Designing a nanobody against a Paracoccaceae DUF1311 protein

The target is a DUF1311 domain-containing protein from Paracoccaceae: MPSSAGAWDWTKHDWGEVDRAMVEACLSQMPVGVAHPPCVGRAAEVCETTPPRHQTTLDIVDCRMTEAVVRDEIVEAGYDEQHSLLVTAGRNVAGNGRLSEAEALNAAHEAWKIYREAQCDLVYALNQGGSIKNVRAPICNLNMTADRAIQMRDLFWPPQ

The starting binder is a nanobody of 113 residues: DVQLQASGGGSVQAGGSLRLSCVASQNIFGAFLNGWYRQVPGSQRERVALIYRYITAYAGSVEGRFTISRDNAKNSIYLQMNNLKPEDSAVYYCRAGDRRSYWGQGTQVTVSS

A model of the two together, with the target as the first chain:
Amino acid sequence: MPSSAGAWDWTKHDWGEVDRAMVEACLSQMPVGVAHPPCVGRAAEVCETTPPRHQTTLDIVDCRMTEAVVRDEIVEAGYDEQHSLLVTAGRNVAGNGRLSEAEALNAAHEAWKIYREAQCDLVYALNQGGSIKNVRAPICNLNMTADRAIQMRDLFWPPQ
Amino acid sequence: DVQLQASGGGSVQAGGSLRLSCVASQNIFGAFLNGWYRQVPGSQRERVALIYRYITAYAGSVEGRFTISRDNAKNSIYLQMNNLKPEDSAVYYCRAGDRRSYWGQGTQVTVSS
């Protein structure tokens, strides 16, 4: 940056930002067929331990949800790209009583979002009686979203 | 661009209650990273409460006294603050967003002993 004395834009900063490049590297460097790479959650761990954060419950929830947001963006961007390519190629017209490719992709994407929500609601419900449910449900969200990003990448590999 | 407007601050004696509101110009509070922060002049901004759907987390200093909630129909989040202490005096800011953070302009809370 040309000057550290520039105006503070607090509308774009907080203490909870996760290193997006670390998340992208986690996804892009994993071989096809690796279902749950060990780097899932690592950006969140860095976020949790970077001062002023000290791994409080609030820090953990914030940082894990933030990594989940970055990974959700990757899932949504991947979906949008692939859906647009199918539409542009004319692969969005159903025939013979079957879903078109674009329709099938959309249906799978929407069903997965509904399933993710329901599954993590189940995690929340099964951990009643304490504050642990407020930690485990965000972790569920992160893990399912990370897995989905890999599934989508692998489904369309190699890129055309 | 998303606009957030925070309100509900004021002066109250210790033990009192206040309810803060934050209204968004768009339906943004369905995103992951919504919450309330506070700042005393000369100090770093601290997180007070976060909400995603029904999942909540609170700073230890306010847990049991403050409740965050959301009303999607009104594009709003709230912070109910009970049993207020002088240490709770600060400018309170709401935050929303998932890919980019959006912040309200702040509302002053002053708790006198």

Residues are numbered sequentially along each chain, not by an antibody scheme. All structures and binding outcomes here are computed predictions, with nothing measured in an assay.

The site is mostly helical, mixing acidic target residues such as Asp59, Asp62, Glu117 and Asp121 with hydrophobic ones such as Leu58, Met65 and Val69. The nanobody meets it mainly through CDR1, CDR2 and part of its framework. Each design is made from the best one so far, which we call the parent sequence.

Q: Binder Tyr54 hydrogen-bonds to target Asp121 and rests against Tyr124, while the backbone of binder Thr56 bonds to target Asn134. How does a design with Tyr54 to Pro and Thr56 to Ile fare?

A: It is predicted to fare far worse, so we keep the starting sequence. No reliable bound arrangement emerges. Proline removes the tyrosine's ring and hydroxyl and may distort CDR2, though either swap could be responsible.

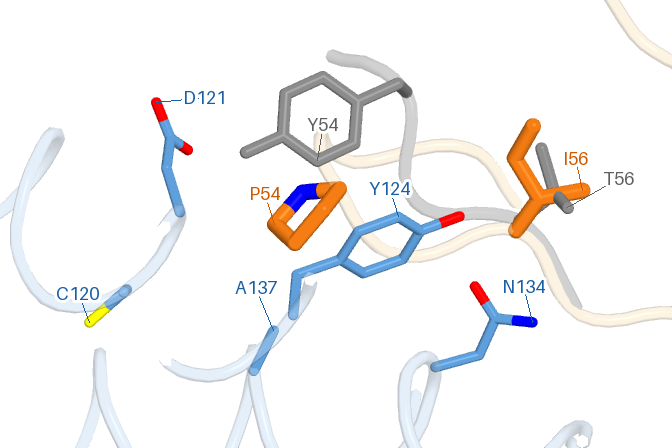
Tyr54 to Pro and Thr56 to Ile are laid onto the earlier pose, with old side chains gray, new ones orange, and target residues including Asp121, Tyr124 and Asn134 blue. In every panel, a dashed line is a polar contact in that particular model; only those that persist from model to model count as bonds in the text.

Q: Binder Leu33 lies against target Met65 and Thr66. Take Leu33 to Tyr with Tyr54 to Phe, which removes the hydroxyl near target Asp121: better binder, worse binder, or equivalent?

A: A worse binder in the model, and the parent sequence stays. Tyr33 hydrogen-bonds to target Asp62 and Thr66, while Phe54 keeps its packing but loses the bond to Asp121. That loss, or the added bulk at 33, may outweigh the new bonds.

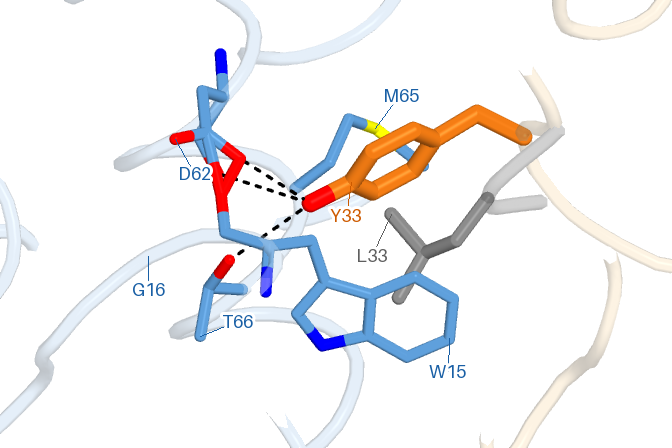
Leu33 to Tyr is shown near target Asp62, Met65 and Thr66, with the old binder laid onto the new pose.

Q: Neither Ile28 in CDR1 nor Gly97 in CDR3 makes lasting contact with the target. Would Ile28 to Val with Gly97 to Leu be a step backward?

A: No, a predicted step forward, and both swaps enter the parent sequence. Leu97 settles on target Thr66 and Val69, while Val28 stays out of contact. The pose shifts, and binder Tyr37 and Arg95 engage target Asp62. The added hydrophobic packing is a plausible reason, but neither swap is tested alone.

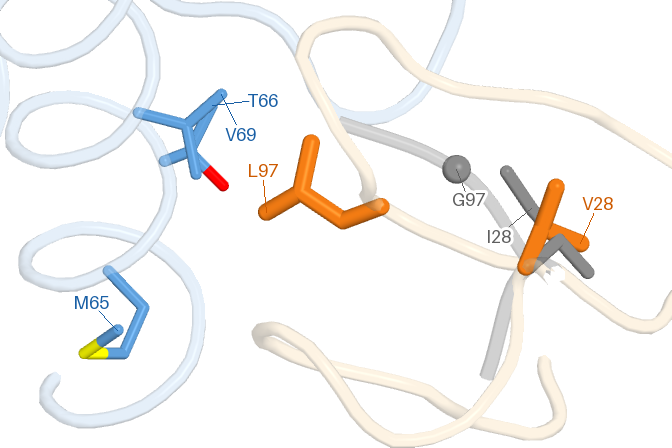
Gly97 to Leu and Ile28 to Val are shown with target Met65, Thr66 and Val69.

Q: Binder Leu33 now touches target Asp62 and Met65, and binder Arg99 grazes target Val69 and Glu73. How do Leu33 to Asp and Arg99 to Thr fare together?

A: Far worse, by prediction, and both are dropped. Thr99 remains peripheral, but Asp33 puts a negative charge beside target Asp62. Repulsion between the two carboxylates probably contributes.

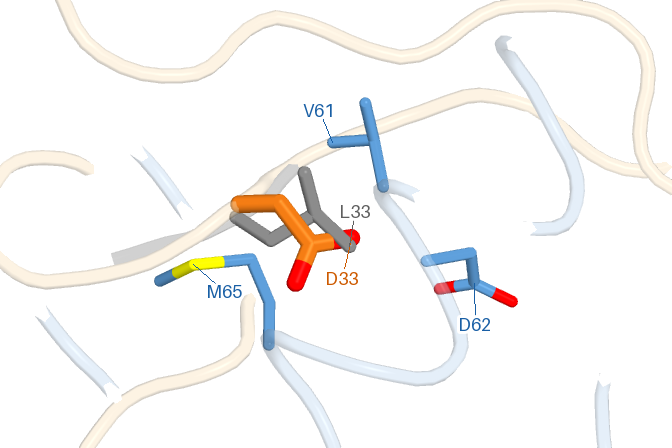
Leu33 to Asp is shown with target Val61, Asp62 and Met65.

Q: Binder Ala59 just reaches target Leu58, and binder Leu97 covers target Thr66 and Val69. Evaluate Ala59 to Phe with Leu97 to Val: better, worse, or equivalent?

A: Far worse in the model, so the parent sequence stands. The placement is too uncertain for us to read contacts. Valine may be too short or phenylalanine too bulky, but both ideas are guesses.

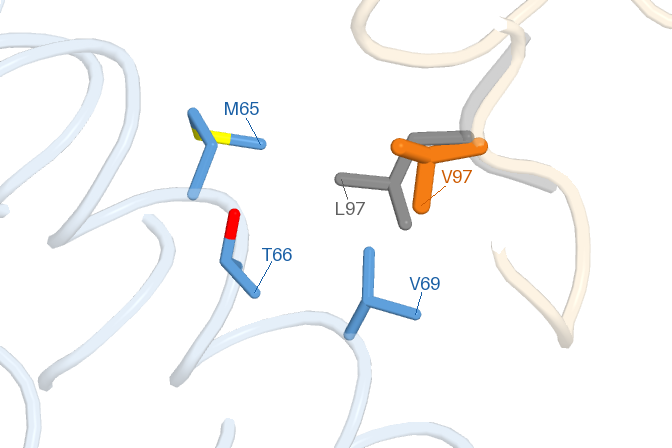
Leu97 to Val is laid onto the earlier pose beside target Met65, Thr66 and Val69.

Q: Binder Leu50, in CDR2, sits against target Leu58 and Asp62. Would Leu50 to Phe be a step backward?

A: Yes, predicted binding worsens, and leucine stays. Phe50 touches the same residues, but binder Ala57 comes away from target Leu58. The larger, stiffer ring seems to crowd this patch without finding new partners.

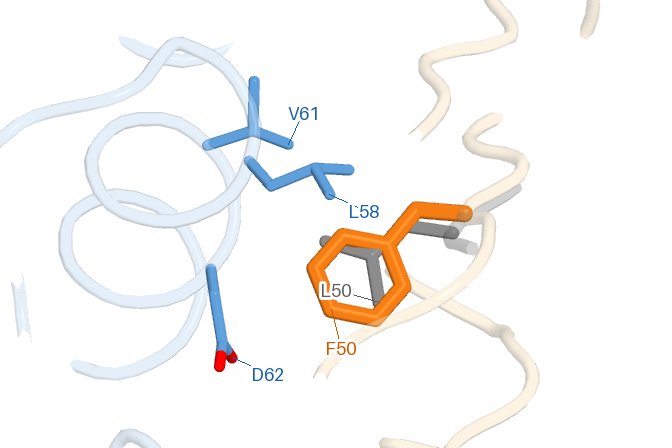
Leu50 to Phe is shown with target Leu58, Val61 and Asp62.

Q: Binder Ser101, in CDR3, brushes target Trp15 and Gly16. How does Ser101 to Asn fare against the parent sequence?

A: It is predicted to fare better and is carried forward. Asn101 hydrogen-bonds to the backbone of target Asp14 and lies against Asp14 and Trp15. Binder Leu97 also reaches that tryptophan, and binder Arg99 forms a salt bridge with target Asp80. The longer amide side chain may help seat the whole loop.

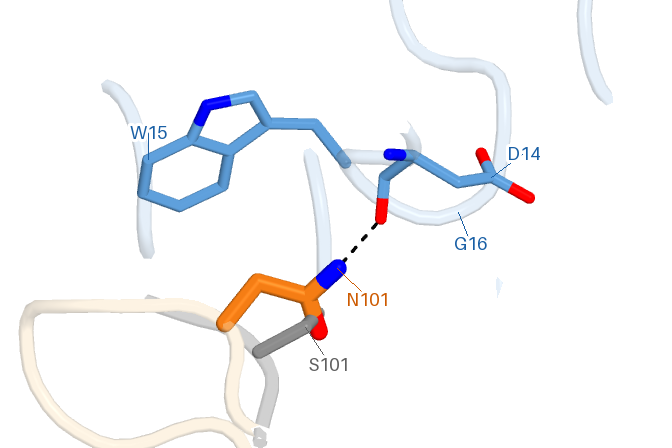
Ser101 to Asn is shown with target Asp14, Trp15 and Gly16.

Q: Binder Leu50 still meets target Leu58 and Asp62, and binder Tyr54 meets target Asp121 and Tyr124. Is a design with Leu50 to Phe and Tyr54 to Phe better, worse, or equivalent?

A: A worse binder as computed, and it is set aside. Phe50 adds no partners, while Phe54 loses the Asp121 hydrogen bond and hardly reaches Tyr124. CDR3 also loosens from target Trp15. Since Phe50 already hurts alone, we cannot tell what the missing hydroxyl costs.

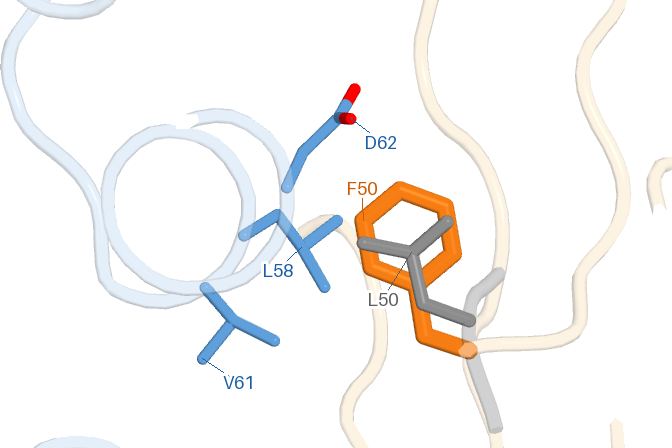
Leu50 to Phe is drawn beside target Leu58, Val61 and Asp62.

Q: Binder Arg100, in CDR3, only skims target Trp15. Would Arg100 to Lys be a step backward?

A: No, the prediction is more like standing still, and arginine is kept. Lys100 makes only glancing contact with target Trp15 and Val69. One long cation apparently serves as well as another at this edge.

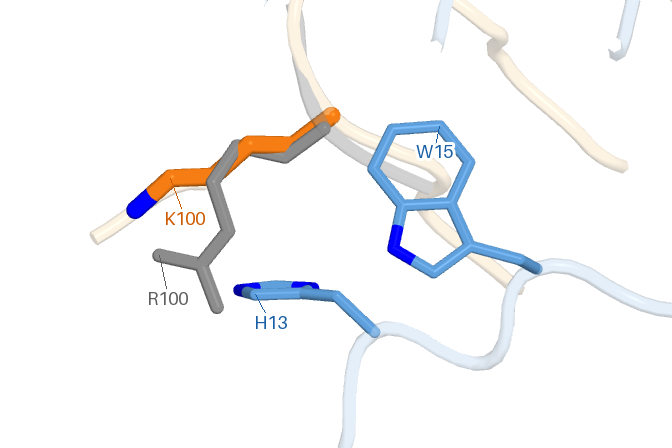
Arg100 to Lys is shown with target His13 and Trp15.

Q: Binder Leu97 touches target Trp15, Thr66 and Val69, and binder Asn101 holds target Asp14 and Trp15. How does Leu97 to Phe with Asn101 to Ser fare?

A: It fares worse in the model, leaving the parent sequence unchanged. Phe97 trades target Trp15 for Glu17, and Ser101 has no stable partner. The pose shifts, and binder Tyr37 loses its bond to target Asp62. Undoing the earlier gain at 101 may explain part of the decline.

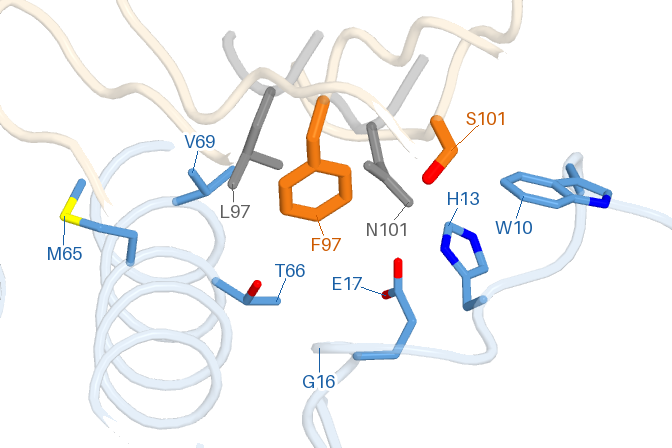
Leu97 to Phe and Asn101 to Ser are shown with target residues including Glu17, Thr66 and Val69.

Q: Binder Leu33 rests on target Asp62 and Met65, and Ile55 in CDR2 rests on target Tyr124 and Asn134. Evaluate Leu33 to Lys with Ile55 to Tyr: better, worse, or equivalent?

A: A far better predicted binder, and our new parent sequence. Lys33 keeps its packing partners, forms a salt bridge with target Asp62 and hydrogen-bonds to Thr66. Tyr55 lies against target Cys120, Tyr124, Ala137 and Pro138, bonding to the backbone of Cys120 and Asp121 and to the Asp121 side chain. As the pose shifts, binder Phe32 leaves target Met65 and gains Ala68 and Asn141. Both new side chains offer a carbon-rich body with a polar tip, which likely suits this mixed surface, though we cannot divide the credit.

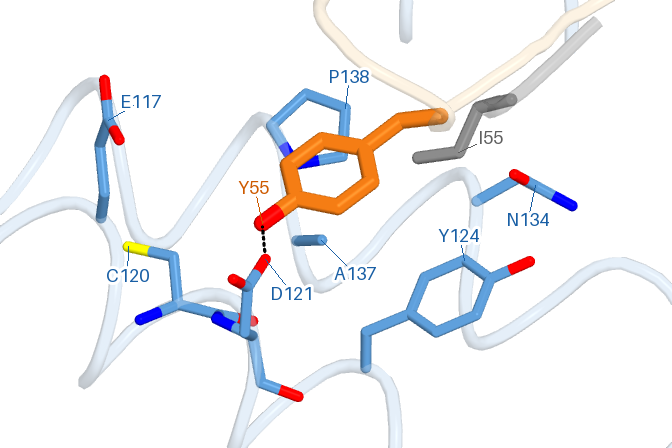
Ile55 to Tyr is shown with target residues including Cys120, Asp121, Tyr124, Ala137 and Pro138.

Q: Binder Tyr52, in CDR2, leans on target Asn141. Would Tyr52 to Thr be a step backward?

A: Yes, predicted binding worsens greatly, so tyrosine stays. Thr52 makes no lasting contact and the pose shifts, taking binder Phe32 off target Ala68 and Asn141, and binder Lys33 off target Met65. The ring may brace its neighbours, and so matter more than its own contact suggests.

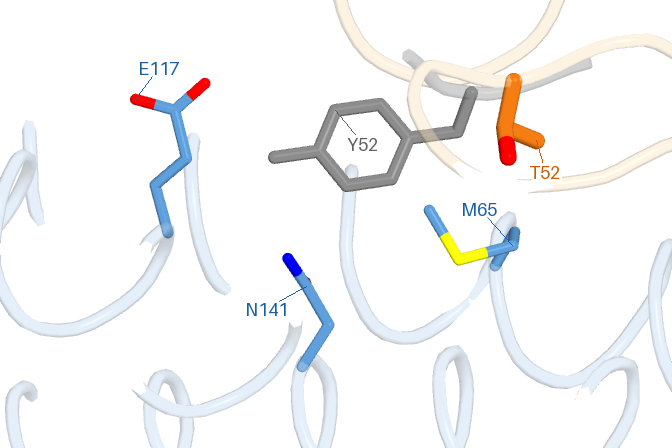
Tyr52 to Thr is shown with target Met65, Glu117 and Asn141.

Q: In this parent sequence, binder Leu97 touches target Val69 and binder Asn101 has no regular partner. How does Leu97 to Phe with Asn101 to Ser fare here?

A: It is predicted to fare far worse and is discarded. Phe97 reaches target Asp14, Trp15 and Val69, and the Ser101 backbone bonds to Asp14. Yet binder Lys33 and Leu50 lose target Met65, and binder Tyr52 moves from target Asn141 to Met65. The gains at the rim may come at the expense of central packing.

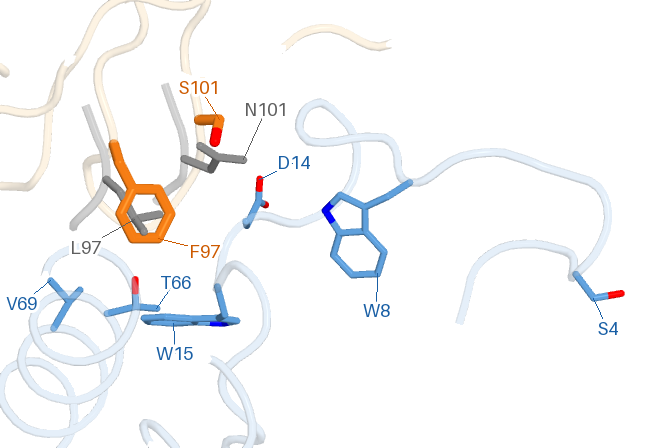
Leu97 to Phe and Asn101 to Ser are shown with target residues including Asp14, Trp15 and Val69.

Q: Binder Tyr58, in CDR2, has only a light contact with target Leu58. Is Tyr58 to Asn better, worse, or equivalent?

A: About equivalent in the model, so the parent sequence is retained. Asn58 touches Leu58 just as lightly, suggesting that this ring does little at the interface.

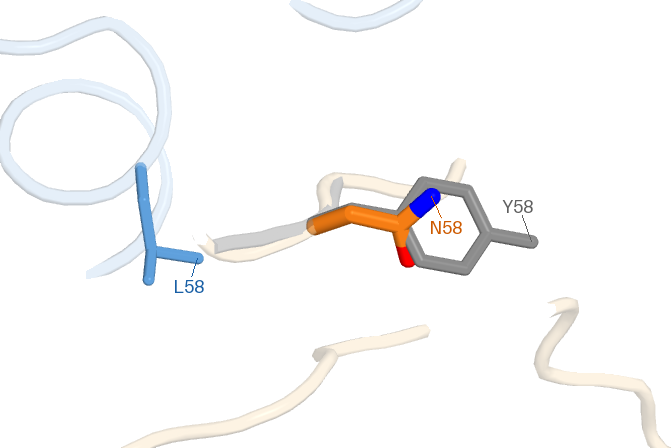
Tyr58 to Asn is shown with target Leu58.

Q: Binder Phe32, in CDR1, nestles among target Ala68, Val69, Asp72, Arg116 and Asn141, while Asp98 in CDR3 grazes target Val69. Would Phe32 to Tyr with Asp98 to Asn be a step backward?

A: Yes, a large one by prediction, and neither swap is kept. Tyr32 hydrogen-bonds to target Asp72 but gives up Ala68, Arg116 and Asn141, while Asn98 stays marginal. Accommodating the hydroxyl may pull the ring from its niche, although the lost charge at 98 could matter too.

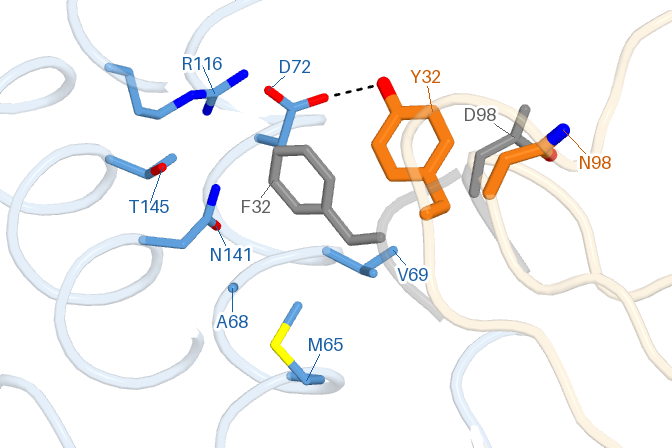
Phe32 to Tyr and Asp98 to Asn are shown with target residues including Ala68, Val69, Asp72, Arg116 and Asn141.

Q: Binder Tyr55 packs and hydrogen-bonds around target Cys120 and Asp121, and binder Leu97 touches target Val69. Evaluate Tyr55 to Lys with Leu97 to Gly: better, worse, or equivalent?

A: A far worse predicted binder, and the parent sequence holds. The nanobody docks differently, with Lys55 against target Trp10 and salt-bridged to Glu73, and Gly97 out of contact. Removing both packing side chains probably unseats it, and a new salt bridge does not compensate.

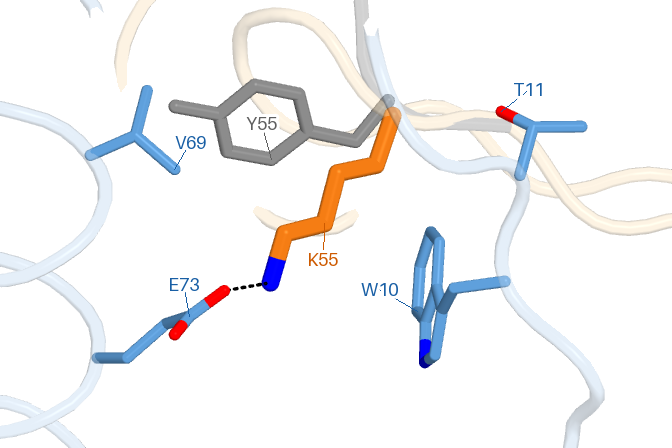
Tyr55 to Lys is shown near target Trp10 and Glu73, with the old binder laid onto the new pose.

Q: Binder Lys33 pairs with target Asp62, bonds to Thr66 and lies along Met65. How does Lys33 to His fare?

A: It fares far worse in the model, so lysine remains. His33 hydrogen-bonds to target Asp62 and Thr66, but the salt bridge is gone. The pose shifts, and binder Phe32 loses target Ala68, Arg116 and Asn141. A shorter, mostly neutral side chain apparently cannot replace lysine's reach and charge.

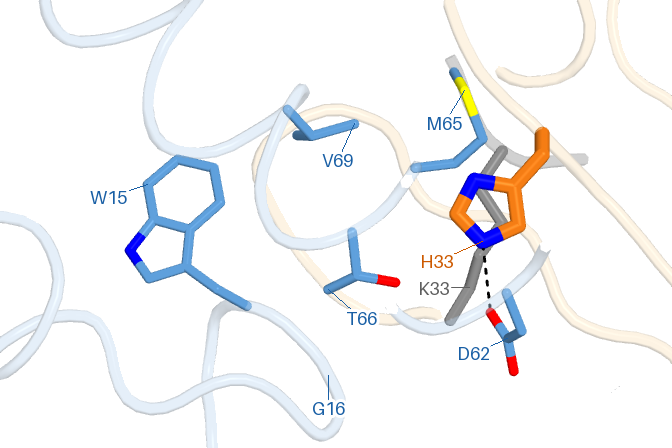
Lys33 to His is shown with target residues including Asp62, Met65 and Thr66.

The best design overall carries Ile28 to Val, Leu33 to Lys, Ile55 to Tyr, Gly97 to Leu and Ser101 to Asn. It is predicted to bind far better than the start, with a confidently modelled interface.

Its sequence is: DVQLQASGGGSVQAGGSLRLSCVASQNVFGAFKNGWYRQVPGSQRERVALIYRYYTAYAGSVEGRFTISRDNAKNSIYLQMNNLKPEDSAVYYCRALDRRNYWGQGTQVTVSS

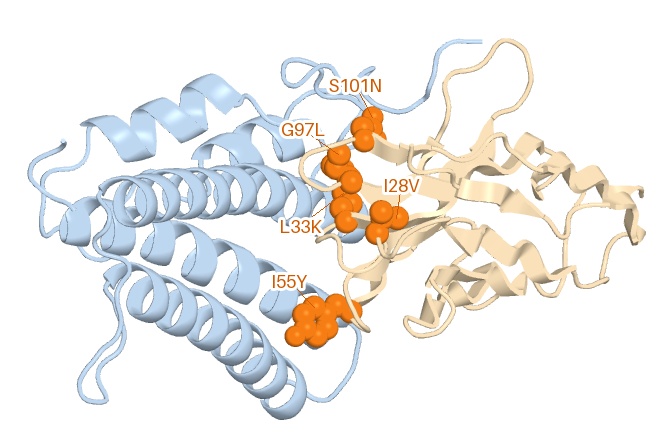
The whole final complex is shown with the target pale blue, the binder pale orange, and side chains that differ from the start as orange spheres.

For this target, the predictions favor positive charges placed directly against its acids: binder Lys33 at target Asp62, binder Arg47 at target Asp59 and Asp62, and binder Arg53 at target Glu117 and Asp121. The two arginines are never swapped, so their case rests on contacts alone.

They also favor aromatic side chains on the binder, with Phe32 and Tyr52 near target Asn141, and Tyr54 and Tyr55 offering hydrogen bonds to target Asp121. Medium-sized leucines suit binder positions 50 and 97, facing target Leu58 and Val69 respectively. Binder Asn101 helps when introduced, though its contact later fades, and peripheral positions 58 and 100 tolerate the swaps tried.

Single swaps in the binder argue against histidine at 33, phenylalanine at 50 and threonine at 52. Paired swaps warn, less directly, against an acid at 33, a hydroxyl on the ring at 32, and replacing Tyr54, Tyr55 or Leu97. Above all, the predictions discourage buying a new contact at the cost of the packing around target Met65 and Asn141.